# Reading a nanobody interface with a bacterial metallopeptidase family protein

The target, a bacterial metallopeptidase family protein: MRVTDEEFELLVEEALDSIPEGFHKYLQEVAVDVEDMPDAAVCRDLKIRDPRTLLGLYHGTPLTKRHVEAPFRYPERIVLYKANIENMCRSRARMVEQIRKTVLHEVGHHFGLGERQLRELGY

The starting binder, a nanobody (VHH): QLQLVESGGGLVQAGGSMRLSCAASGSVRFWAWGWHRQAPGKQRELVAAILGREIEYDDSVKGRFTISRDNTKNTVYLQMNSLKVEDTAVYYCARYKASNLDPEYWGQGTQVTVSS

A model of the two together, with the target as the first chain:
Amino acid sequence: MRVTDEEFELLVEEALDSIPEGFHKYLQEVAVDVEDMPDAAVCRDLKIRDPRTLLGLYHGTPLTKRHVEAPFRYPERIVLYKANIENMCRSRARMVEQIRKTVLHEVGHHFGLGERQLRELGY
Amino acid sequence: QLQLVESGGGLVQAGGSMRLSCAASGSVRFWAWGWHRQAPGKQRELVAAILGREIEYDDSVKGRFTISRDNTKNTVYLQMNSLKVEDTAVYYCARYKASNLDPEYWGQGTQVTVSS
């Protein structure tokens, strides 16, 4: 099921707002990005043969430098892959749930939460 | 479509203060946000960005400007203190891809004029 970029962003906001308050301390550490599909470099680096299988990815990347002497910093972020989420969902409600699961898994795993802890948060 | 509306600009004397507001038609909570400015004949340049927990300032404004957001009002702010004539520009709110500070959405801009 396909939605506009604006609709997808509203579903992302709904999904993240639905996550229990106890997890929001981890969400405050990261920014969210939306991309249509993972690019070839991401798939190559993760050794993913089928790019349609990647729903989200947690990583840090350096901020674009704006001056010569600035310390180099890496923002924490999660990227959601819109086309892949759309392809596996048949309704907006399913997309909200899938986005929620993807964020919980990627962000939770990065901060050391186990699969049991993630299931208790509704993963 | 996400709409961004800047307000709070105007004329101010050097040494004065001003707060810019960027009202978003959607949530400001989870996305990456920032302020850019463009002086006459200059390229648009980053002023400040808020990226999850990370906050970044251009060196020319560090210690004088503060970026913040109010998630309940869906508003991003730029508090500008100790204003200088060099701060005269059109100020634009933007939402970014956090990975590279690539703006995805821009507001229409608000003029800030600092007089000596």
């Amino acid at each position: 099921m396909r939605v506009t970029d604006e609709e997808f962003e509203l579903l992302v906001e709904e999904a993240l707002d639905s996550i229990p308050e106890g997890f929001h301390k981890y969400l405050q550490e990261v920014a969210v990005d939306v991309e249509d599909m993972p690019d070839a470099a991401v798939c190559r680096d993760l050794k993913i043969r089928d790019p349609r299988t990647l729903l989200g990815l947690y990583h840090g990347t350096p901020l674009t430098k704006r001056h010569v002497e600035a310390p180099f910093r890496y923002p924490e972020r999660i990227v959601l892959y819109k086309a892949n989420i759309e392809n596996m969902c048949r309704s907006r409600a399913r997309m909200v749930e899938q986005i929620r699961k993807t964020v919980l898994h990627e962000v939770g795993h990065h901060f050391g939460l186990g699969e049991r802890q993630l299931r208790e948060l509704g993963y | 479509q996400l709409q961004l509306v800047e307000s709070g600009g105007g004329l101010v004397q050097a040494g004065g203060s001003m707060r810019l507001s960027c009202a978003a038609s959607g949530s400001v909570r989870f996305w990456a946000w920032g302020w850019h400015r463009q002086a006459p004949g200059k390229q648009r340049e980053l002023v400040a960005a808020i990226l999850g927990r990370e906050i970044e300032y251009d060196d020319s404004v560090k210690g004088r400007f503060t970026i913040s957001r109010d998630n309940t009002k869906n508003t991003v702010y730029l508090q500008m203190n100790s204003l200088k004539v060099e701060d005269t520009a059109v100020y634009y709110c933007a939402r970014y891809k956090a990975s590279n500070l690539d703006p995805e959405y821009w507001g229409q801009g608000t003029q800030v004029t600092v007089s000596s």

The site includes an acidic target helix carrying Glu9, Glu13 and Asp17 alongside hydrophobic Val12 and Leu16, a strand from Ala31 to Glu35, and a loop around Pro75. Of the binder's three recognition loops, CDR1 lies against the helix and strand, CDR2 meets target Gln28, Glu29 and Pro75, and CDR3 reaches the strand and target Glu9.

All structures and outcomes here come from computational prediction, and none has been measured in the laboratory. Residues are numbered sequentially along each chain, without an antibody numbering scheme. Edits are always to the binder, and each mutant is built from and compared with the running best, initially the starting design.

## 1. Lys97 to Ile

Lys97 in CDR3 forms a salt bridge with target Glu35 and a hydrogen bond to the backbone of target Val34. With Ile in its place, computed binding goes down sharply. The mutant has no reliable pose, but a hydrocarbon side chain cannot supply Lys's charge or hydrogen bonding, which probably explains the loss.

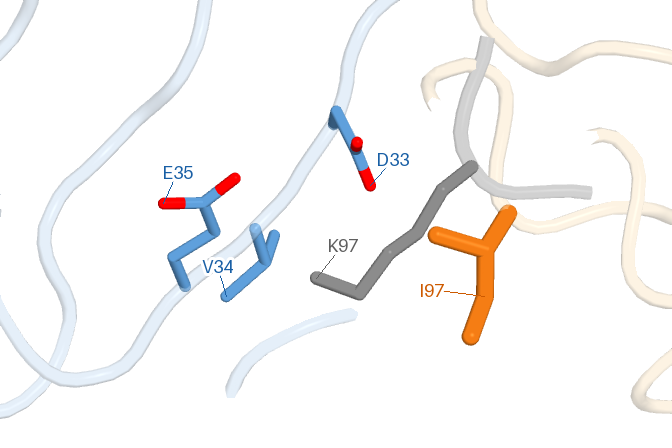
Lys97 to Ile, with the old side chain in gray, the new one in orange, and target Asp33, Val34 and Glu35 in blue. Each close-up shows one of several predicted models, with close polar atoms joined by dashes; the text counts only contacts that most of the models share.

## 2. Gly52 to Thr

Gly52 in CDR2 just brushes the target from Gln28 to Ala31. The edit to Thr is predicted to be harmful. The binder's placement becomes uncertain; a branched side chain may crowd this spot or disfavor a backbone shape that glycine allows.

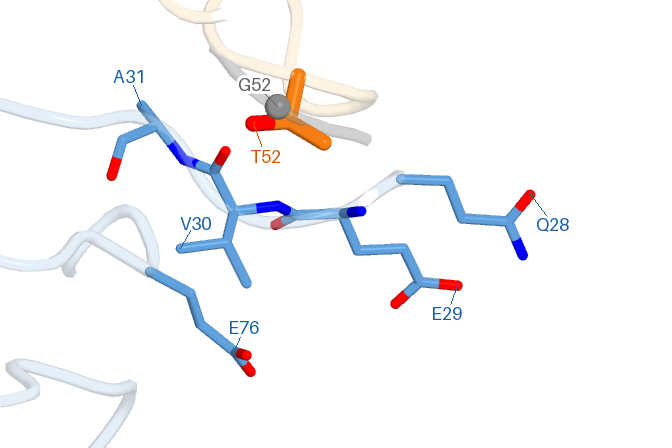
Gly52 to Thr beside target Gln28, Glu29, Val30 and Ala31.

## 3. Trp31 to Phe and Arg53 to Glu

Trp31 in CDR1 rests against target Glu9, Val12, Glu13, Val32 and Val34, and hydrogen bonds to Glu13. Arg53 in CDR2 makes a salt bridge with target Glu29 and a backbone hydrogen bond with target Gln28.

The modelled interaction gets much weaker, and no dependable pose emerges. Phe is smaller than Trp and lacks its hydrogen bond donor, while Glu could repel target Glu29. Either edit or both may be responsible.

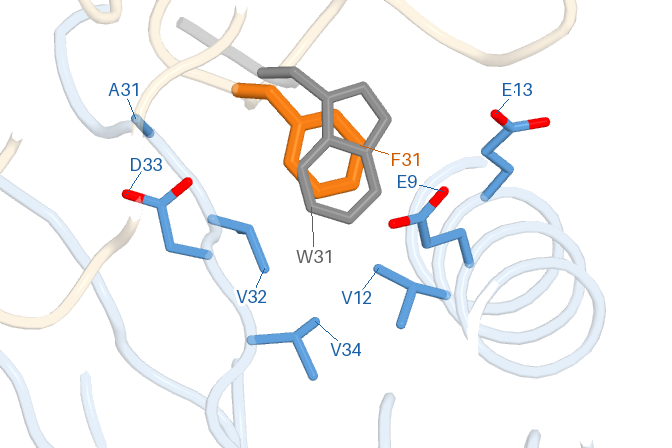
Trp31 to Phe among target Glu9, Val12, Glu13, Val32 and Val34.

## 4. Glu56 to Trp

Glu56 in CDR2 only grazes target Arg73. Trp here is computed to be unfavorable. The new ring lies against target Pro71 and Phe72, but binder Gln1 loses contact with target Glu6, and binder Phe30 with target Asp17. Accommodating bulk at one edge may disturb the fit elsewhere.

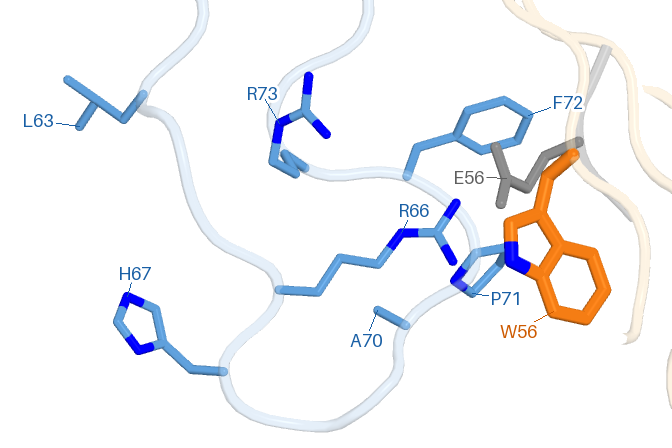
Glu56 to Trp near target Pro71, Phe72 and Arg73.

## 5. Leu51 to Ala and Ser99 to Ala

Leu51 in CDR2 touches target Pro75. Ser99 in CDR3 leans on target Arg77 and hydrogen bonds through its backbone to target Asp33. Computed binding goes up with the two alanines, and both enter the running best.

Those contacts all survive, while binder Glu54 now meets target Pro75 and binder Asn100 touches and hydrogen bonds to target Tyr74. Smaller side chains may let the target loop settle closer, though neither edit can be credited alone.

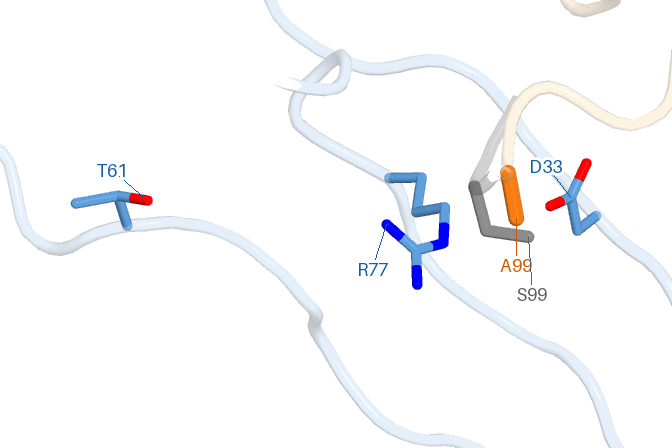
Ser99 to Ala with target Asp33, Thr61 and Arg77.

## 6. Phe30 to Ser

Phe30 in CDR1 covers target Glu13, Leu16 and Asp17, and its backbone pairs with that of target Val32. Substituting Ser makes the modelled interaction weaker. Ser30 touches only target Val32, without the backbone bond, and hydrogen bonds to target His24 and Tyr74 also disappear. A large ring probably helps seat CDR1 on the helix.

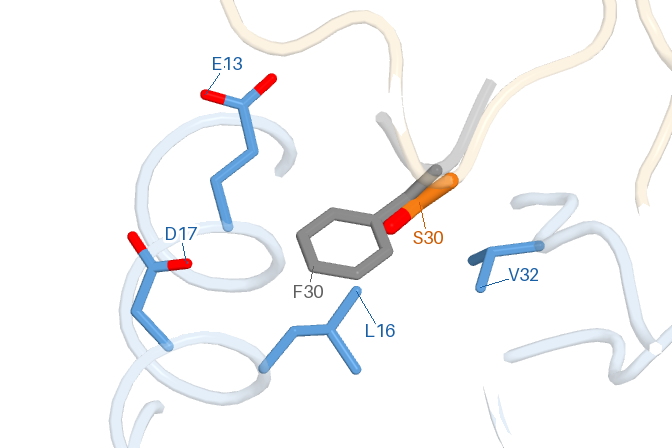
Phe30 to Ser facing target Glu13, Leu16, Asp17 and Val32.

## 7. Arg29 to Gln and Gly52 to Ser

Arg29 in CDR1 has a salt bridge to target Asp17 and a hydrogen bond to target His24, while Gly52 skims target Gln28 to Ala31. Together the edits are predicted to be harmful.

Gln29 scarcely reaches target His24, and Ser52 presses against target Glu29 and Val30. Binder Glu54 picks up target Phe72, but binder Asn100 leaves target Tyr74. Lost charge pairing and crowding in CDR2 are both plausible causes.

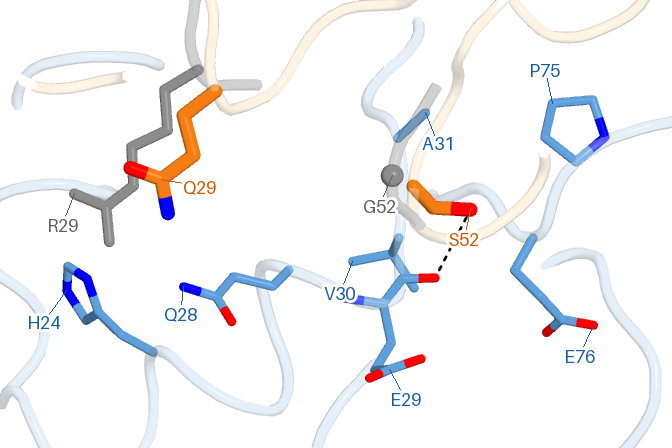
Gly52 to Ser and Arg29 to Gln, with target His24, Glu29 and Val30.

## 8. Trp31 to Phe and Glu54 to Ala

Trp31 spans the target's helix and strand, and Glu54 in CDR2 forms salt bridges with target Arg66 and Arg73. This pair of edits is computed to be strongly unfavorable.

Phe31 makes only glancing contacts, Ala54 touches target Phe72 with no salt bridges, and backbone bonds to target Val32 and Gln28 are lost. Both mutants containing Phe31 fare badly, which casts suspicion on it, but neither isolates it.

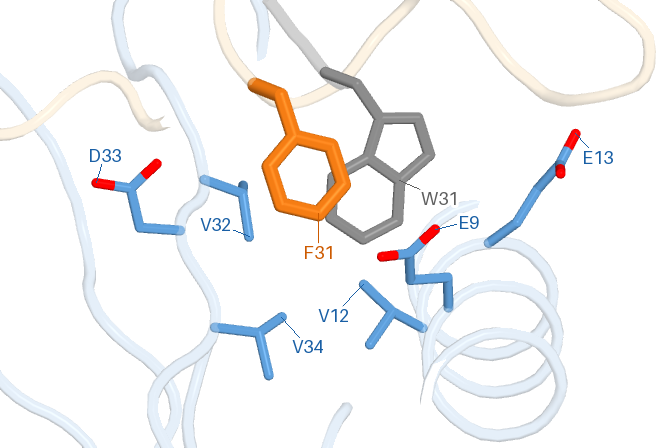
Trp31 to Phe beside target Glu9, Val12, Glu13, Val32 and Val34.

## 9. Arg53 to Gly

Arg53 lies along target Gln28 and Glu29, with a backbone bond to the first and a salt bridge to the second. Removing its side chain is predicted to be harmless, and the running best stays as it is.

Gly53 bonds to the backbones of both target residues. Binder Asn100 loses target Tyr74, but a close approach of like charges, binder Glu104 and target Glu9, also goes. The gains and losses may cancel.

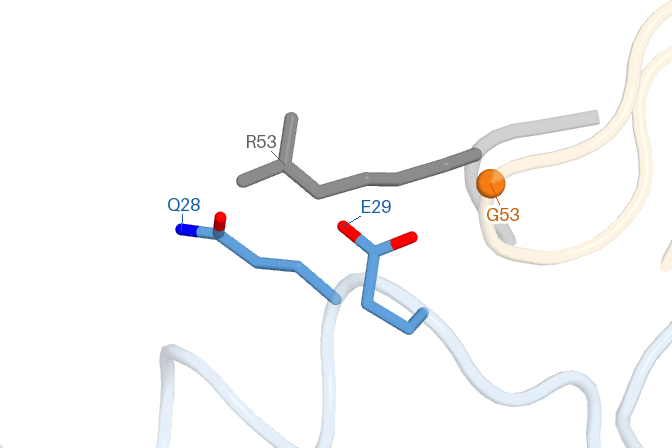
Arg53 to Gly next to target Gln28 and Glu29.

## 10. Trp31 to Arg

Trp31 contacts target Val12, Val32 and Val34 as well as the acidic Glu9 and Glu13. With Arg here, computed binding drops steeply, and the binder cannot be placed with confidence. Although a positive charge might suit the glutamates, the valines probably call for a broad, mostly nonpolar ring.

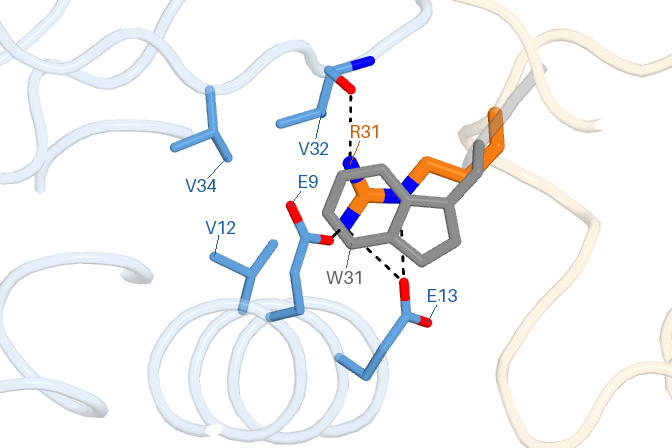
Trp31 to Arg among target Glu9, Val12, Glu13, Val32 and Val34.

## 11. Phe30 to Tyr

The ring of Phe30 sits on target Glu13, Leu16 and Asp17. With Tyr, the modelled interaction gets stronger, and this mutant becomes the running best.

Tyr30 keeps that packing and the backbone bond to target Val32. It also reaches target His24 and hydrogen bonds to both the side chain and backbone of target Asp17. The added hydroxyl appears to find polar partners at no cost to the ring's fit.

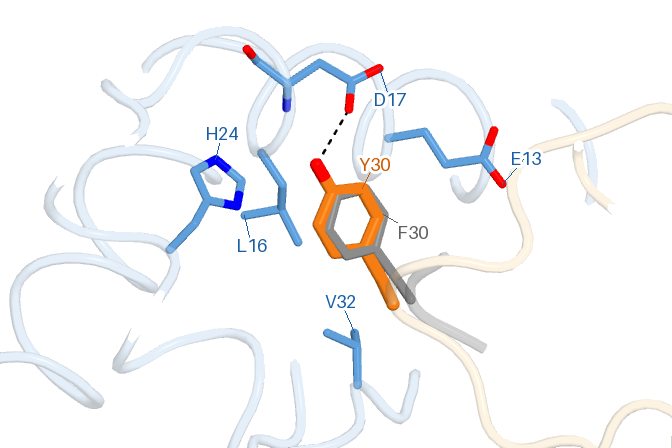
Phe30 to Tyr with target Glu13, Leu16, Asp17 and His24.

## 12. Arg53 to Gly

With Tyr30 in place, Arg53 retains its earlier contacts and has an additional hydrogen bond to target Gln28. Changing it to Gly leaves computed binding about level, so the edit is not kept. Gly53 again pairs with the backbones of target Gln28 and Glu29, suggesting that main-chain bonding can make up for the salt bridge.

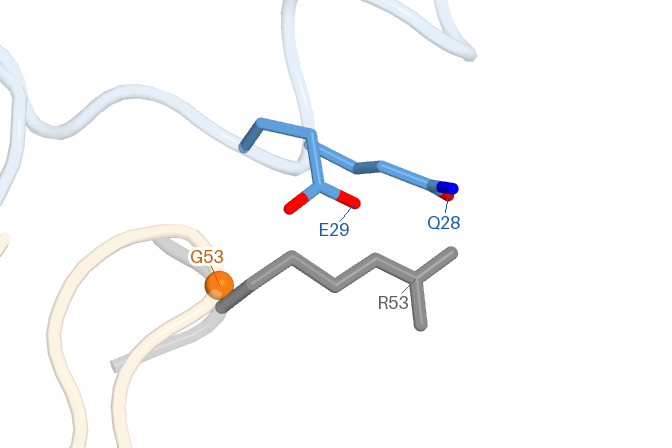
Arg53 to Gly alongside target Gln28 and Glu29.

## 13. Tyr30 to Ala and Arg53 to Gly

Tyr30 engages target Glu13, Leu16, Asp17, His24 and Val32, and Arg53 engages target Gln28 and Glu29. Trimming both is predicted to be very harmful.

Ala30 merely touches target Val32, while Gly53 bonds as before. Binder Arg29 trades target His24 for a salt bridge with target Asp17. Since Gly53 alone makes little difference in this same design, losing Tyr30 is the likely cause.

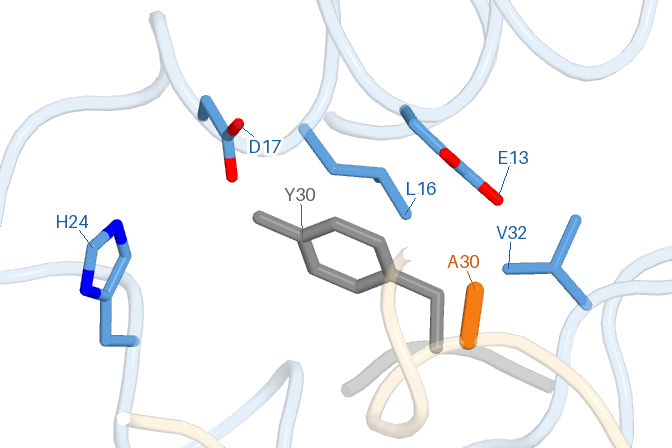
Tyr30 to Ala opposite target Glu13, Leu16, Asp17, His24 and Val32.

## 14. Leu101 to Tyr and Asp102 to Arg

In CDR3, Leu101 touches target Phe72, and Asp102 has no consistent target partner. The two edits are computed to be neutral and are not carried forward. Tyr101 rests on target Pro75 instead, and Arg102 finds no lasting contact. One loop contact seems to replace another of similar worth.

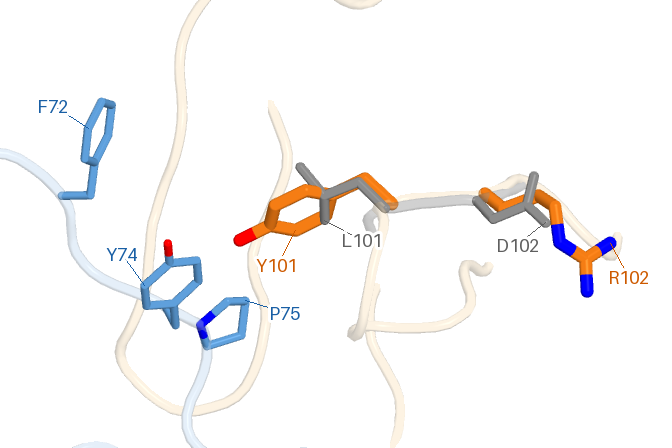
Leu101 to Tyr and Asp102 to Arg, with target Phe72, Tyr74 and Pro75.

## 15. Gly52 to Trp

Gly52 makes only faint contact with target Gln28 to Ala31. Introducing Trp leaves the modelled interaction far weaker.

The ring meets target Leu27, Gln28 and Val30 to Val32, but the pose shifts. Binder Leu46 and Ala49 reach target Pro71, while binder Ser27 loses target Glu13, and binder Arg29 and Tyr30 stop packing against target His24. The extra bulk probably displaces CDR1, so new contacts need not mean a better fit.

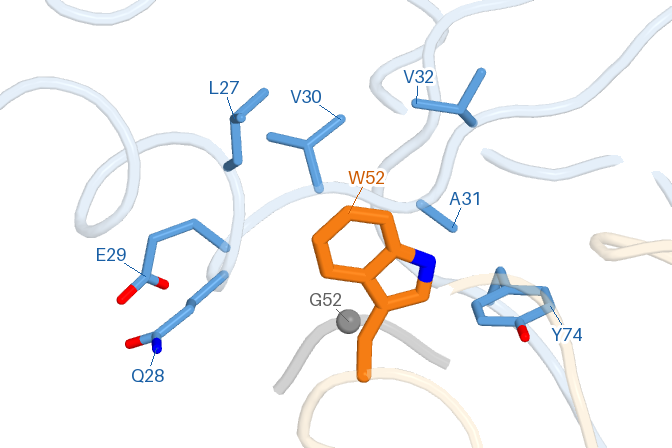
Gly52 to Trp against target Leu27 through Val32.

## 16. Arg95 to Asn

Arg95 in CDR3 forms a salt bridge with target Glu9. Computed binding goes far down with Asn, and no trustworthy pose is found. Short, neutral Asn cannot replace that charge pair, which seems to matter much more than the one made by binder Arg53.

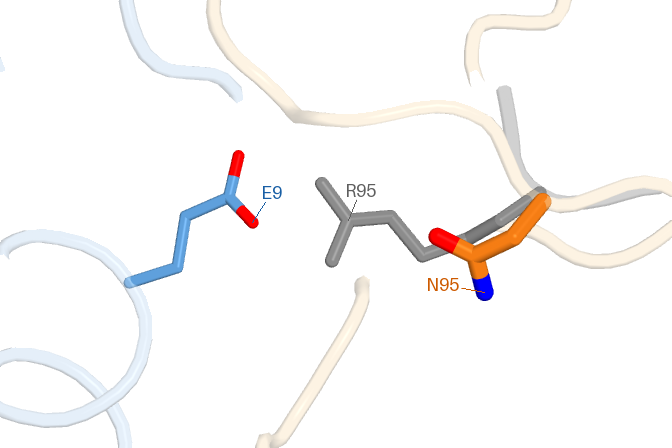
Arg95 to Asn, laid onto the earlier design's pose, with target Glu9.

## 17. Tyr96 to Leu

Tyr96 in CDR3 has only marginal contact with target Asp33. The edit to Leu is predicted to be helpful and joins the running best. Leu96 is just as marginal, although binder Glu54 gains a salt bridge with target Arg73. The local contacts do not explain the gain, which may be indirect.

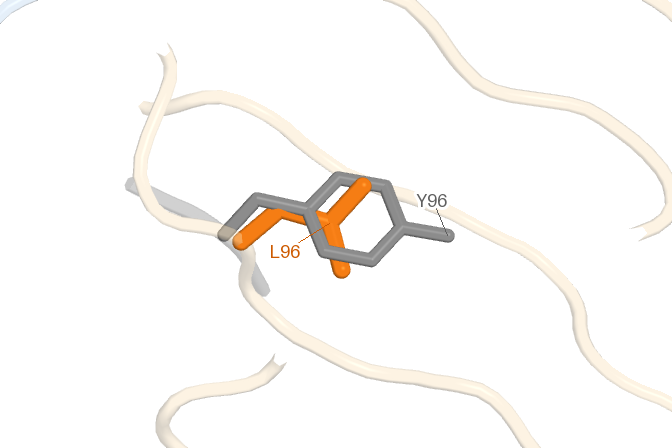
Tyr96 to Leu, with no target residue close enough to be drawn.

## 18. Ala98 to Lys and Tyr105 to Arg

In CDR3, Ala98 touches target Arg77 and bonds through its backbone to target Asp33, while Tyr105 hydrogen bonds to target Glu9. The combination is computed to be highly unfavorable.

Lys98 keeps those contacts, adds target Ala31 and Pro75, and bonds to the backbone of target Glu76. Arg105 forms a salt bridge with target Glu9, but binder Ala51 loses target Pro75. Crowding or positive charge near target Arg77 could be costly, though the contacts give no clear explanation and the edits are not separated.

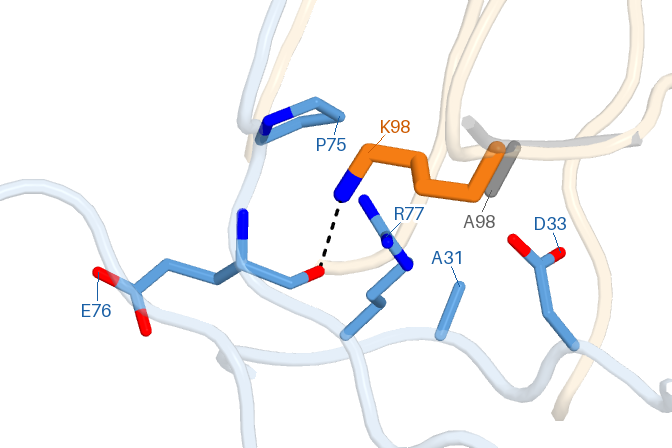
Ala98 to Lys amid target Ala31, Asp33, Pro75, Glu76 and Arg77.

## 19. Ser27 to Lys and Tyr30 to Lys

Ser27 in CDR1 touches target Glu13, and Tyr30 lies across the helix, hydrogen bonded to target Asp17. With two lysines, the modelled interaction gets much weaker.

Lys27 still touches target Glu13, and both it and binder Arg29 gain salt bridges to target Asp17. Lys30 keeps target Leu16 and Val32 but turns toward the backbones of target Leu27 and Gln28. Contacts with target His24 and the salt bridge to target Arg73 are lost. Added charge pairs apparently cannot replace the aromatic fit, though either edit may contribute.

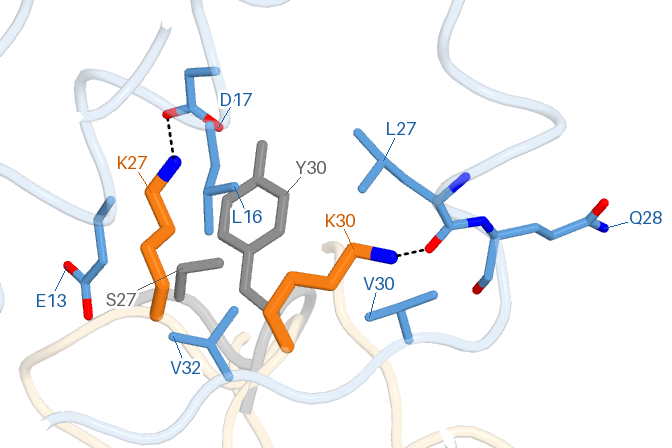
Tyr30 to Lys and Ser27 to Lys, with target Glu13, Leu16, Asp17, Leu27 and Gln28.

## The overall best design

The overall best is mutant 17: QLQLVESGGGLVQAGGSMRLSCAASGSVRYWAWGWHRQAPGKQRELVAAIAGREIEYDDSVKGRFTISRDNTKNTVYLQMNSLKVEDTAVYYCARLKAANLDPEYWGQGTQVTVSS

It carries Phe30 to Tyr, Leu51 to Ala, Tyr96 to Leu and Ser99 to Ala. Its computed binding is far above that of the start, and its interface is predicted with confidence.

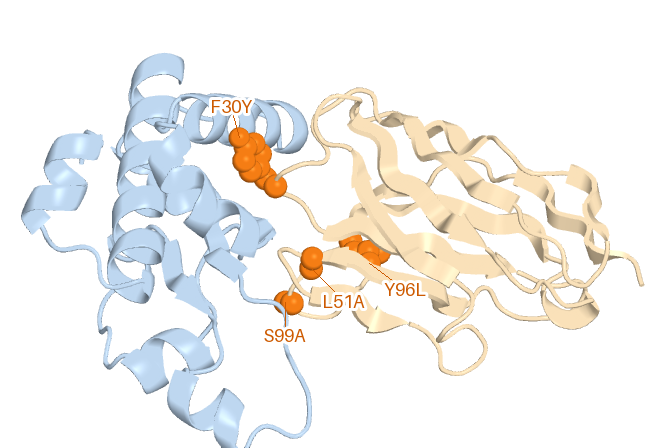
The whole final complex, with the target in pale blue, the binder in pale orange, and side chains that differ from the start as orange spheres.

## What this target wants from a binder

The predictions favor two large aromatics in CDR1. Binder Trp31 spans the target's helix and strand, and binder Tyr30 combines ring packing with hydrogen bonds to target Asp17. In CDR3 they favor long, positive side chains at binder Arg95, paired with target Glu9, and binder Lys97, bonded to the backbone of target Val34.

Small residues are preferred nearby: Gly at binder position 52, and Ala at 51, 98 and 99, although the evidence for the alanines comes from paired edits. Binder Ala98 and Ala99 hold target Asp33 through their backbones, which needs no large side chain. Leu is favored over Tyr at binder position 96 for unclear reasons, while positions 53, 101 and 102 tolerate the edits tried.

The predictions argue against shrinking the CDR1 aromatics, adding bulk at binder positions 52 or 56, and removing the charges at 95 or 97. They also discourage trading a well-fitted ring for Lys or Arg simply because the target is acidic.